# Side-chain swaps in a nanobody against a bacterial decarboxylase-like protein

How does a binder grip a surface where helices give way to loops, and where hydrophobic side chains lie among charged groups and exposed backbone? It must cover the greasy parts while finding partners for any polar groups it buries. Here the target is a bacterial carboxymuconolactone decarboxylase-like domain-containing protein, and the binder is a nanobody.

Target sequence: MTQDARPSGASIRQRVFGEANVQRKAPGDPFLAPFFETAIEHVWGGVWNRPGLELKYRSLVVVSVLAAIGQNEELKTHLRGALNLGWTADELREALLQISGYAGFPAAHEALRVLSEIVTQR

Starting nanobody: ELQLVESGGGLVQAGGSLTVSCAASGFILRYFPMGWSRQAPGKERELVAYIKQKDPISYEDTVKGRFTISRDNAKNTLYLQMNSLKPEDTAMYYCARGLGTPTVRVYWGQGTQVTVSG

This is the structural model for those sequences.
């Protein structure tokens, strides 16, 4: 019986995002396939699956960085992941507010708007 | 706008069972701490149960084993299943957002009356 103690990148990605968030379109563009294969292997299978920091806290680092650099589409995806991992909307609001002193009020404002859209809209 | 609407209260005999519901609108229920409190006449409102994301569900000691909190994310609805009801469980039952966690504000519904006779 094979003993691989660390889960695959694909399985970690599914744990982070949950079933509802995994329903995004499967990658079908052959030109981008090497990029997505690299991400599954390196990001999910090489970093996210490391012991020593739980997925929940890794997700908080990721949402903070994405908010600070203004990558709002990726931020939206990872905020949904953070909620799936057990962060409350109130906790994420505090985290995004926290970045205001270090990334500026416009970046924090935009990130908070993204979070609000996720948690208060019908 | 945020709304919490309880339903399913009523009169039930001691030893019986009842489920109360709370329909939430204006927010996506699973992203917030949710819970039930109750208030008997002349008494303070007391926490009954709450559910927070992935944390273990918390119950007040006198209802543990008899009451079950759950949610239906597709219906955006919170439930409290109450079994082995006692006259002491008679109270107005309130759904709340933010219960059981340090938050700036707890948002309450109007309540649904549960009356246990016998």

Every structure and binding verdict here is computed rather than measured. Numbering runs sequentially along each chain, not by an antibody scheme, and the CDRs are the nanobody's variable loops. Each variant is built on and compared with the template, the best design so far. Swaps are always in the binder.

## Q53->N

Problem: Q53, in CDR2, rests against target G86, W87 and T88. Does Q53->N confer improved recognition in the prediction?

Solution: Yes, predicted recognition improves, and this variant becomes the template. N53 still touches target G86 and now hydrogen-bonds to the backbone of target L83, G86 and W87. Being one methylene shorter probably places the amide better against that backbone.

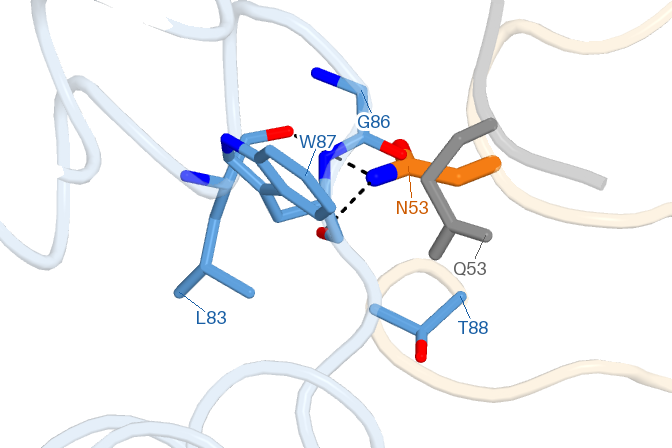
Q53->N beside target L83, G86, W87 and T88, with the old side chain gray, the new one orange and target residues blue. Only one of the repeated predictions is pictured each time, with dashes for its possible hydrogen bonds; the discussion ignores those that don't recur across predictions.

## G26->S + I28->V + Y31->M

Problem: In CDR1, G26, I28 and Y31 make backbone hydrogen bonds to target Q121, V119 and A89, respectively. If I introduce G26->S + I28->V + Y31->M, does predicted binding go down?

Solution: Yes, it is predicted to drop sharply. No reliable binding arrangement emerges, and the loss cannot be assigned to any one swap.

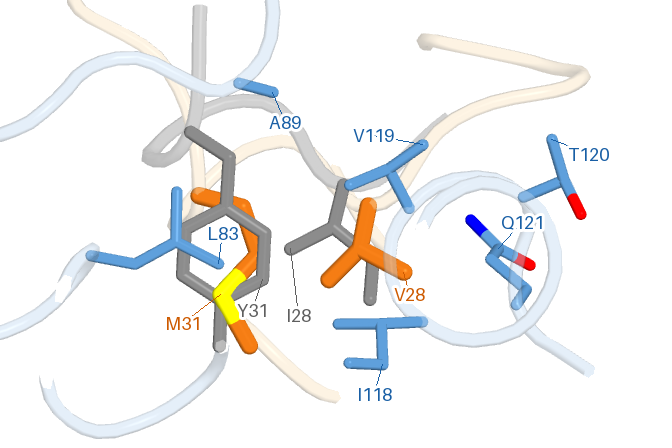
I28->V and Y31->M near target L83, A89, V119 and Q121.

## Y31->R

Problem: The side chain of Y31 lies against target L83 and V119. Is Y31->R tolerated without loss of modelled affinity?

Solution: No, much of the modelled affinity is lost, and the nanobody's placement becomes uncertain. A flexible, charged arginine is probably a poor substitute for a ring on this hydrophobic patch.

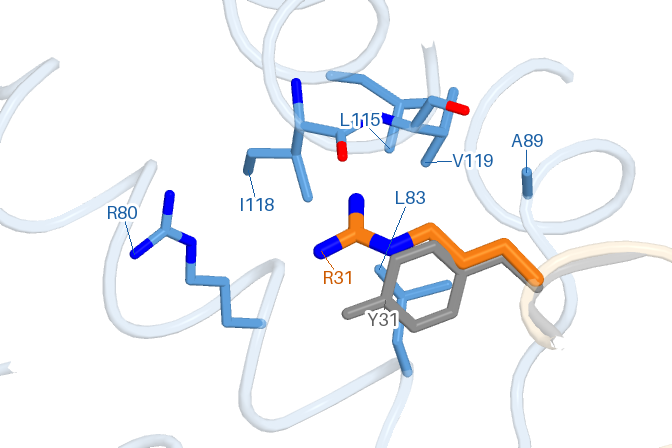
Y31->R overlaid on the template's pose, near target R80, L83, I118 and V119.

## D55->E

Problem: D55, in CDR2, has no lasting contact with the target. Would D55->E be predicted to mature affinity?

Solution: No, computed affinity stays about flat, so the template keeps D55. E55 does not engage the target either, which may explain why a longer side chain of the same charge matters little.

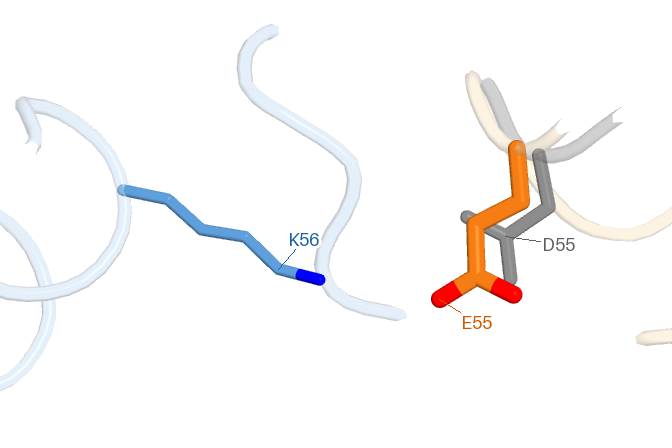
D55->E with target K56.

## G100->L + R105->I + V106->I

Problem: None of these CDR3 positions consistently touches the target. Does G100->L + R105->I + V106->I improve modelled recognition?

Solution: No, modelled recognition worsens greatly, leaving no trustworthy complex. The contacts do not explain this, though a change in loop shape is possible.

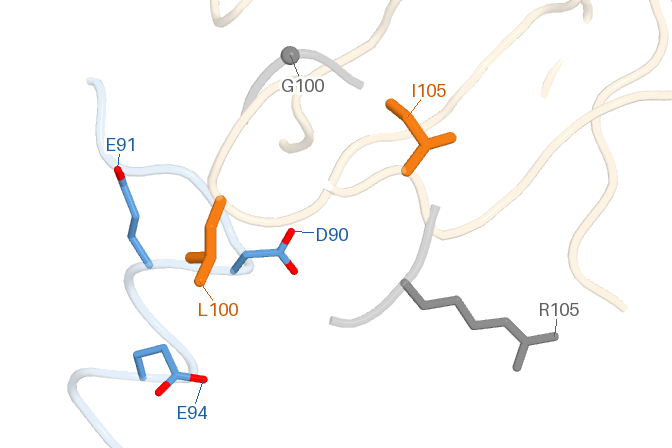
G100->L and R105->I overlaid on the template's pose, with target D90, E91 and E94.

## Y31->I

Problem: Y31 covers target L83 and V119 while its backbone bonds to target A89. If I introduce the nonpolar swap Y31->I, does computed binding go down?

Solution: Yes, computed binding falls steeply, and no convincing pose remains. Hydrophobicity alone seems insufficient, perhaps because isoleucine lacks the ring's reach and flat face.

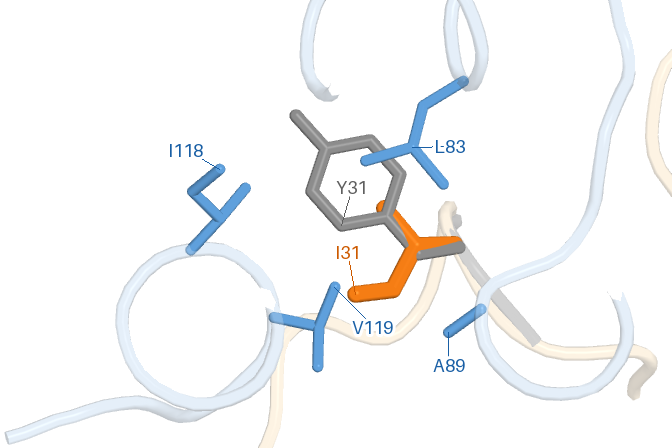
Y31->I overlaid on the template's pose, near target L83, A89, I118 and V119.

## Y31->N + N53->S + K54->Q

Problem: Y31 meets target L83 and V119, N53 bonds to the backbone around target G86, and K54 leans on target N84 and G86. Is Y31->N + N53->S + K54->Q tolerated in the prediction?

Solution: No, predicted affinity suffers heavily, and the docking is unresolved. Losing the ring is a plausible cause given the single swaps at 31, but the CDR2 swaps may contribute.

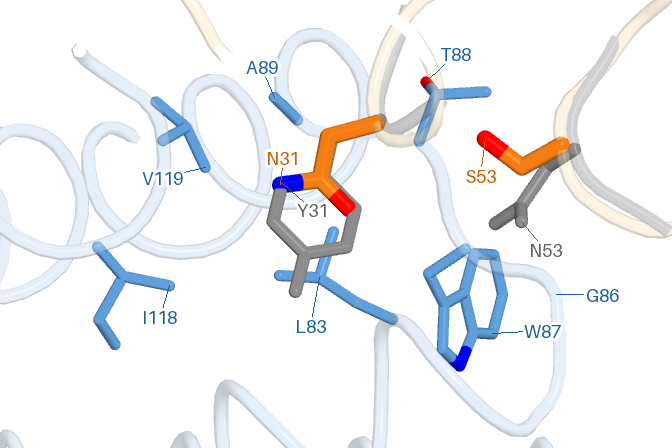
Y31->N and N53->S overlaid on the template's pose, near target L83, G86, W87 and V119.

## F27->Q

Problem: F27, in CDR1, only grazes target V119, T120 and Q121. Would F27->Q count as affinity-maturing in the model?

Solution: No, it erodes modelled affinity, and the binder cannot be placed with confidence. Such light contact hardly explains the loss; phenylalanine may instead support the shape of CDR1.

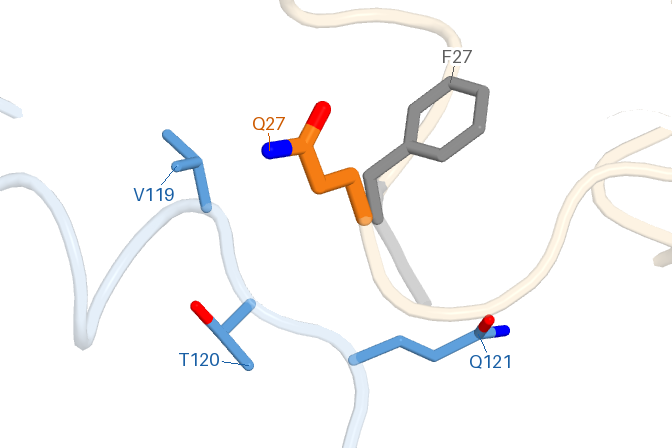
F27->Q beside target V119, T120 and Q121.

## G26->E + Y31->A + N53->D

Problem: G26 bonds to target Q121, Y31 sits on target L83 and V119, and N53 bonds to the backbone around target G86. Does G26->E + Y31->A + N53->D improve predicted recognition?

Solution: No, predicted recognition is far poorer, with no dependable pose. Alanine removes the ring, and aspartate lacks the amide's hydrogen-bond donor. Either could matter, as could replacing the flexible glycine.

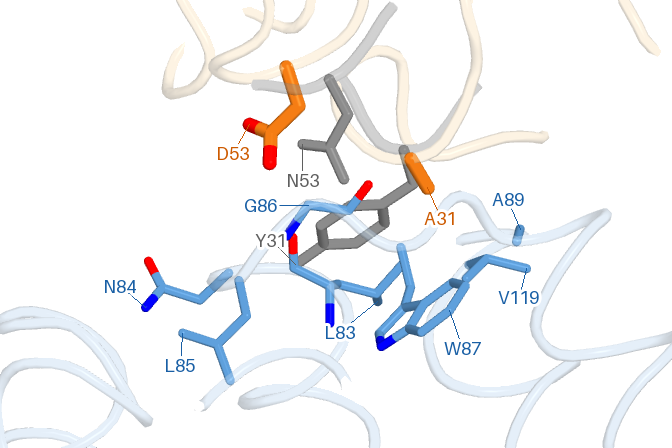
Y31->A and N53->D near target L83, G86, W87 and V119.

## I28->K + N53->M + K54->N

Problem: I28 rests on target V119, while N53 and K54 engage the stretch around target G86. If I introduce I28->K + N53->M + K54->N, does modelled binding go down?

Solution: Yes, modelled binding drops a long way, and the interface is no longer well defined. A charge beside target V119 and the loss of N53's amide are both suspects, though neither is tested alone.

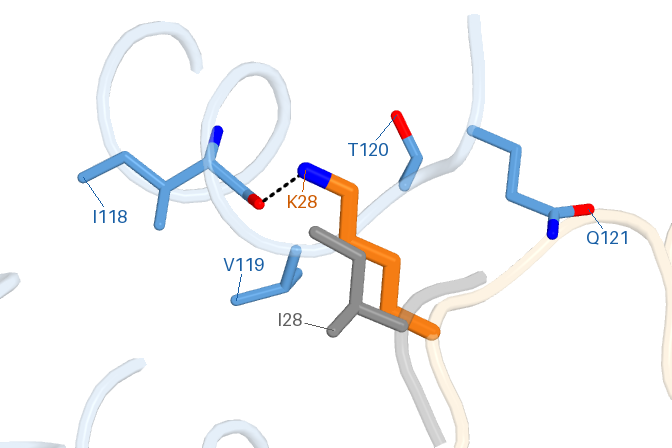
I28->K beside target I118, V119, T120 and Q121.

## F27->M

Problem: F27 brushes target V119, T120 and Q121. Is F27->M, which keeps the position nonpolar, tolerated without loss of computed affinity?

Solution: No, computed affinity declines. M27 makes the same faint contacts, so the cause may lie in how the ring's shape and bulk support the nanobody's own loop.

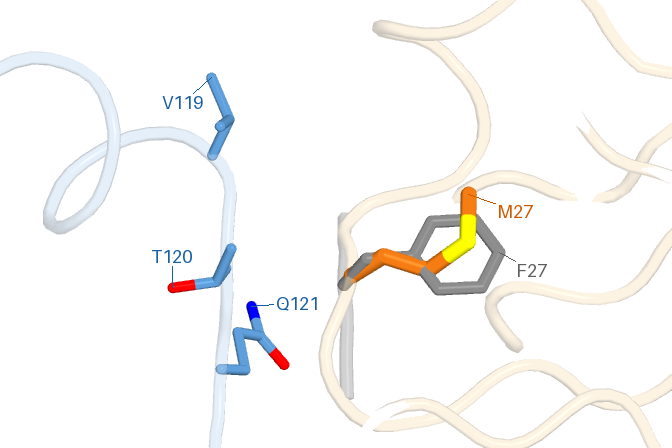
F27->M beside target V119, T120 and Q121.

## Y31->L

Problem: Y31 presses against the aliphatic side chains of target L83 and V119. Would Y31->L be expected to mature affinity?

Solution: No, it severely erodes expected affinity and yields no credible complex. Leucine fails as isoleucine does despite branching differently, which suggests a need for tyrosine's size, aromatic ring or hydroxyl.

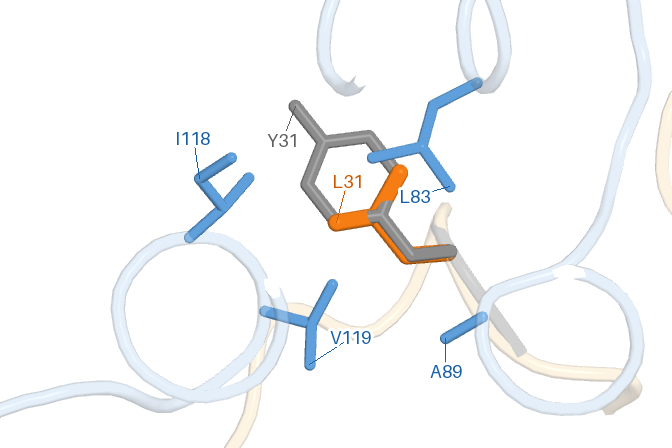
Y31->L overlaid on the template's pose, near target L83, A89, I118 and V119.

## I28->T

Problem: I28 lies against target V119, and their backbones share a hydrogen bond. Does I28->T confer better computed recognition?

Solution: No, computed recognition is much worse, and the pose becomes doubtful. Threonine keeps the beta branch but is smaller and more polar, so nonpolar bulk probably matters here.

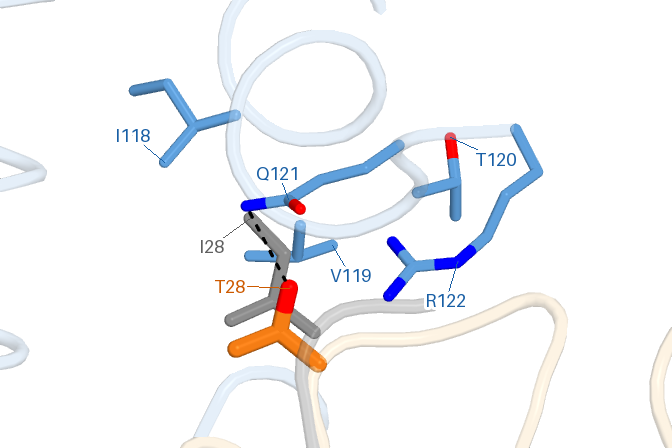
I28->T beside target residues I118 through R122.

## I28->F + Y31->A + T103->I

Problem: I28 touches target V119, Y31 touches target L83 and V119, and T103 in CDR3 has no regular partner. If I introduce I28->F + Y31->A + T103->I, does predicted binding go down?

Solution: Yes, predicted binding plunges, with no reliable contacts to inspect. Removing Y31 could be enough to cause this, so the variant says little about the other two swaps.

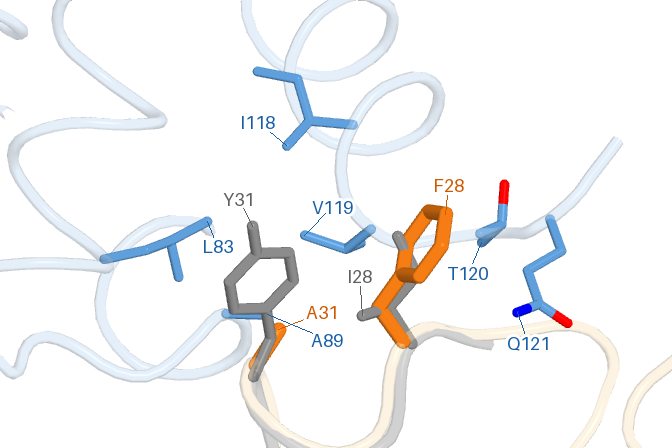
I28->F and Y31->A near target L83, A89, V119 and T120.

## F27->H

Problem: F27 sits at the fringe of target V119, T120 and Q121. Is F27->H, which offers a smaller, more polar ring, tolerated without loss of modelled affinity?

Solution: No, modelled affinity falls. H27 keeps the glancing contacts, and binder R97 even gains a salt bridge to target D90, so contacts do not account for the result. As with glutamine and methionine, the large nonpolar ring seems to be missed.

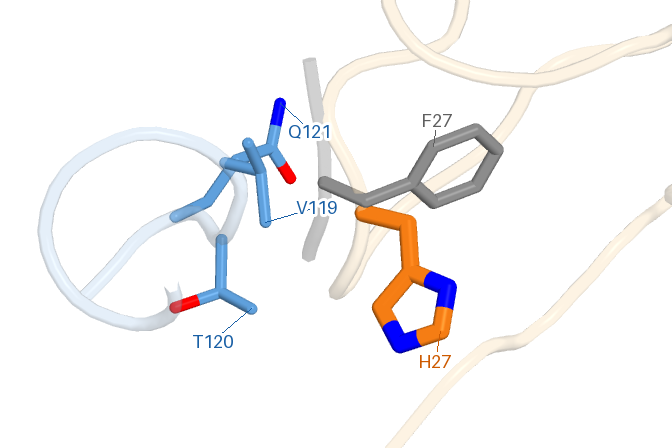
F27->H beside target V119, T120 and Q121.

## G26->Y + F32->M + K54->Y

Problem: G26 bonds to target Q121, F32 in CDR1 nestles against target A89, D90 and V119, and K54 meets target N84 and G86. Would G26->Y + F32->M + K54->Y be predicted to mature affinity?

Solution: No, it erodes predicted affinity badly, and no clear binding mode survives. The tyrosines may crowd the interface, or methionine may fill F32's space poorly.

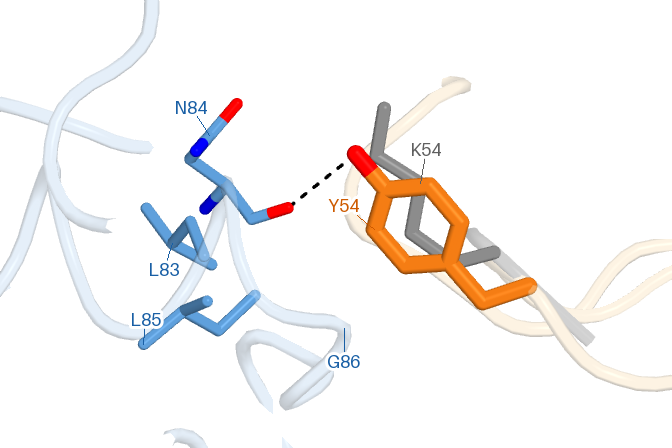
K54->Y beside target L83, N84, L85 and G86.

## P56->F

Problem: P56, in CDR2, makes no persistent contact with the target. Does P56->F improve modelled recognition?

Solution: Yes, modelled recognition improves, and the template now carries F56 along with N53. F56 has no persistent target contact either, and N53 loses its bonds to the backbone of target L83 and W87. The contacts leave the gain unexplained, although removing proline's constraint may let CDR2 settle differently.

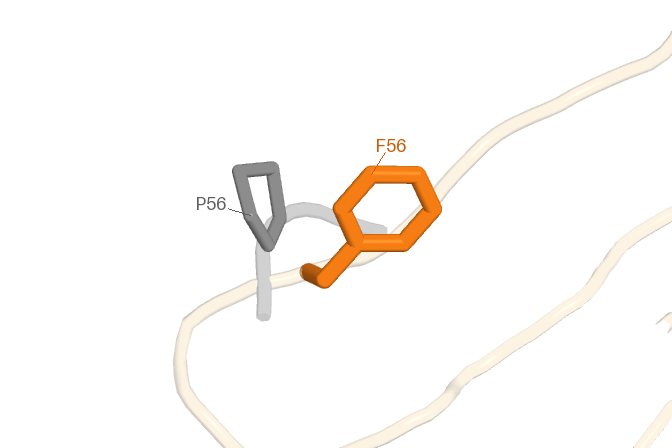
P56->F, with no target residue close enough to be drawn.

## I28->Y + P33->G + V104->T

Problem: I28 rests on target V119, P33 in CDR1 rests on target T88, and V104 in CDR3 skims target D90 and R93. If I introduce I28->Y + P33->G + V104->T, does computed binding go down?

Solution: No, computed binding rises greatly, and all three swaps join the template. Y28 keeps the backbone bond to target V119 and spreads across target V119, T120 and Q121. G33 only grazes target T88, while T104 settles against target D90. Elsewhere, Y31 reaches target I118, and G26 regains a backbone-to-backbone bond with target Q121. The broader ring at 28 may help, as may extra room at 33 or a polar group beside target D90, but no swap can take the credit alone.

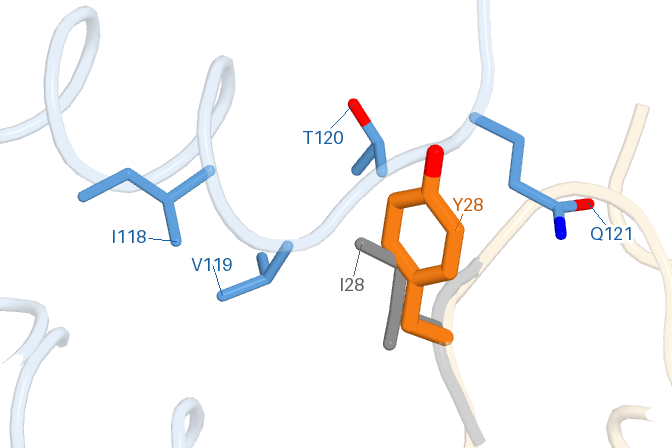
I28->Y beside target I118, V119, T120 and Q121.

## What this target wants from a binder

The best design overall carries I28->Y + P33->G + Q53->N + P56->F + V104->T. It is predicted to bind far better than the start, with a confidently modelled interface.

Final nanobody: ELQLVESGGGLVQAGGSLTVSCAASGFYLRYFGMGWSRQAPGKERELVAYIKNKDFISYEDTVKGRFTISRDNAKNTLYLQMNSLKPEDTAMYYCARGLGTPTTRVYWGQGTQVTVSG

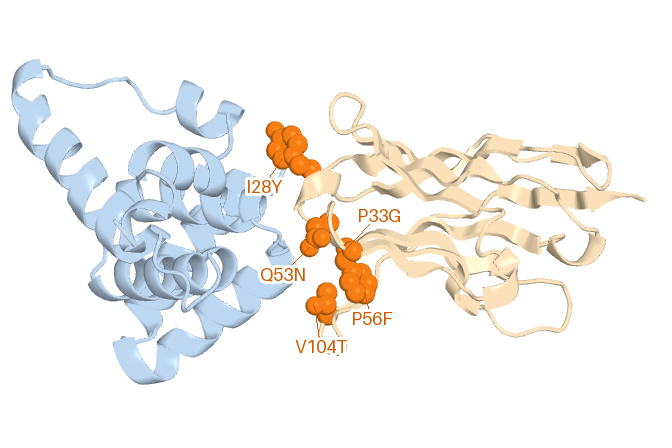
The whole final complex, with the target pale blue, the binder pale orange and side chains that differ from the start as orange spheres.

The predictions favor an aromatic CDR1 over the target's hydrophobic L83, A89, I118 and V119, secured by backbone hydrogen bonds from binder positions 26, 28 and 31. The evidence is clearest for tyrosine at 31 and for phenylalanine at 27, despite the latter's slight contact. Position 28 appears to want a bulky, largely nonpolar side chain, with tyrosine in the best combination. G26 and F32 seem worth keeping, although they are only swapped alongside other residues.

In CDR2, the predictions favor a short amide at 53, facing the backbone of target G86, and phenylalanine over proline at 56. In the final model, binder K54 bonds to the backbone of target N84, and binder K52 forms a salt bridge with target E91 despite the like charge of target K56 nearby. Binder G33 and T104 are supported only as a set with Y28.

The predictions disfavor arginine or aliphatic residues at 31, threonine at 28, and glutamine, methionine or histidine at 27. They also caution against loading CDR3 with several hydrophobic swaps at once, since even positions that do not steadily touch the target can shift predicted binding.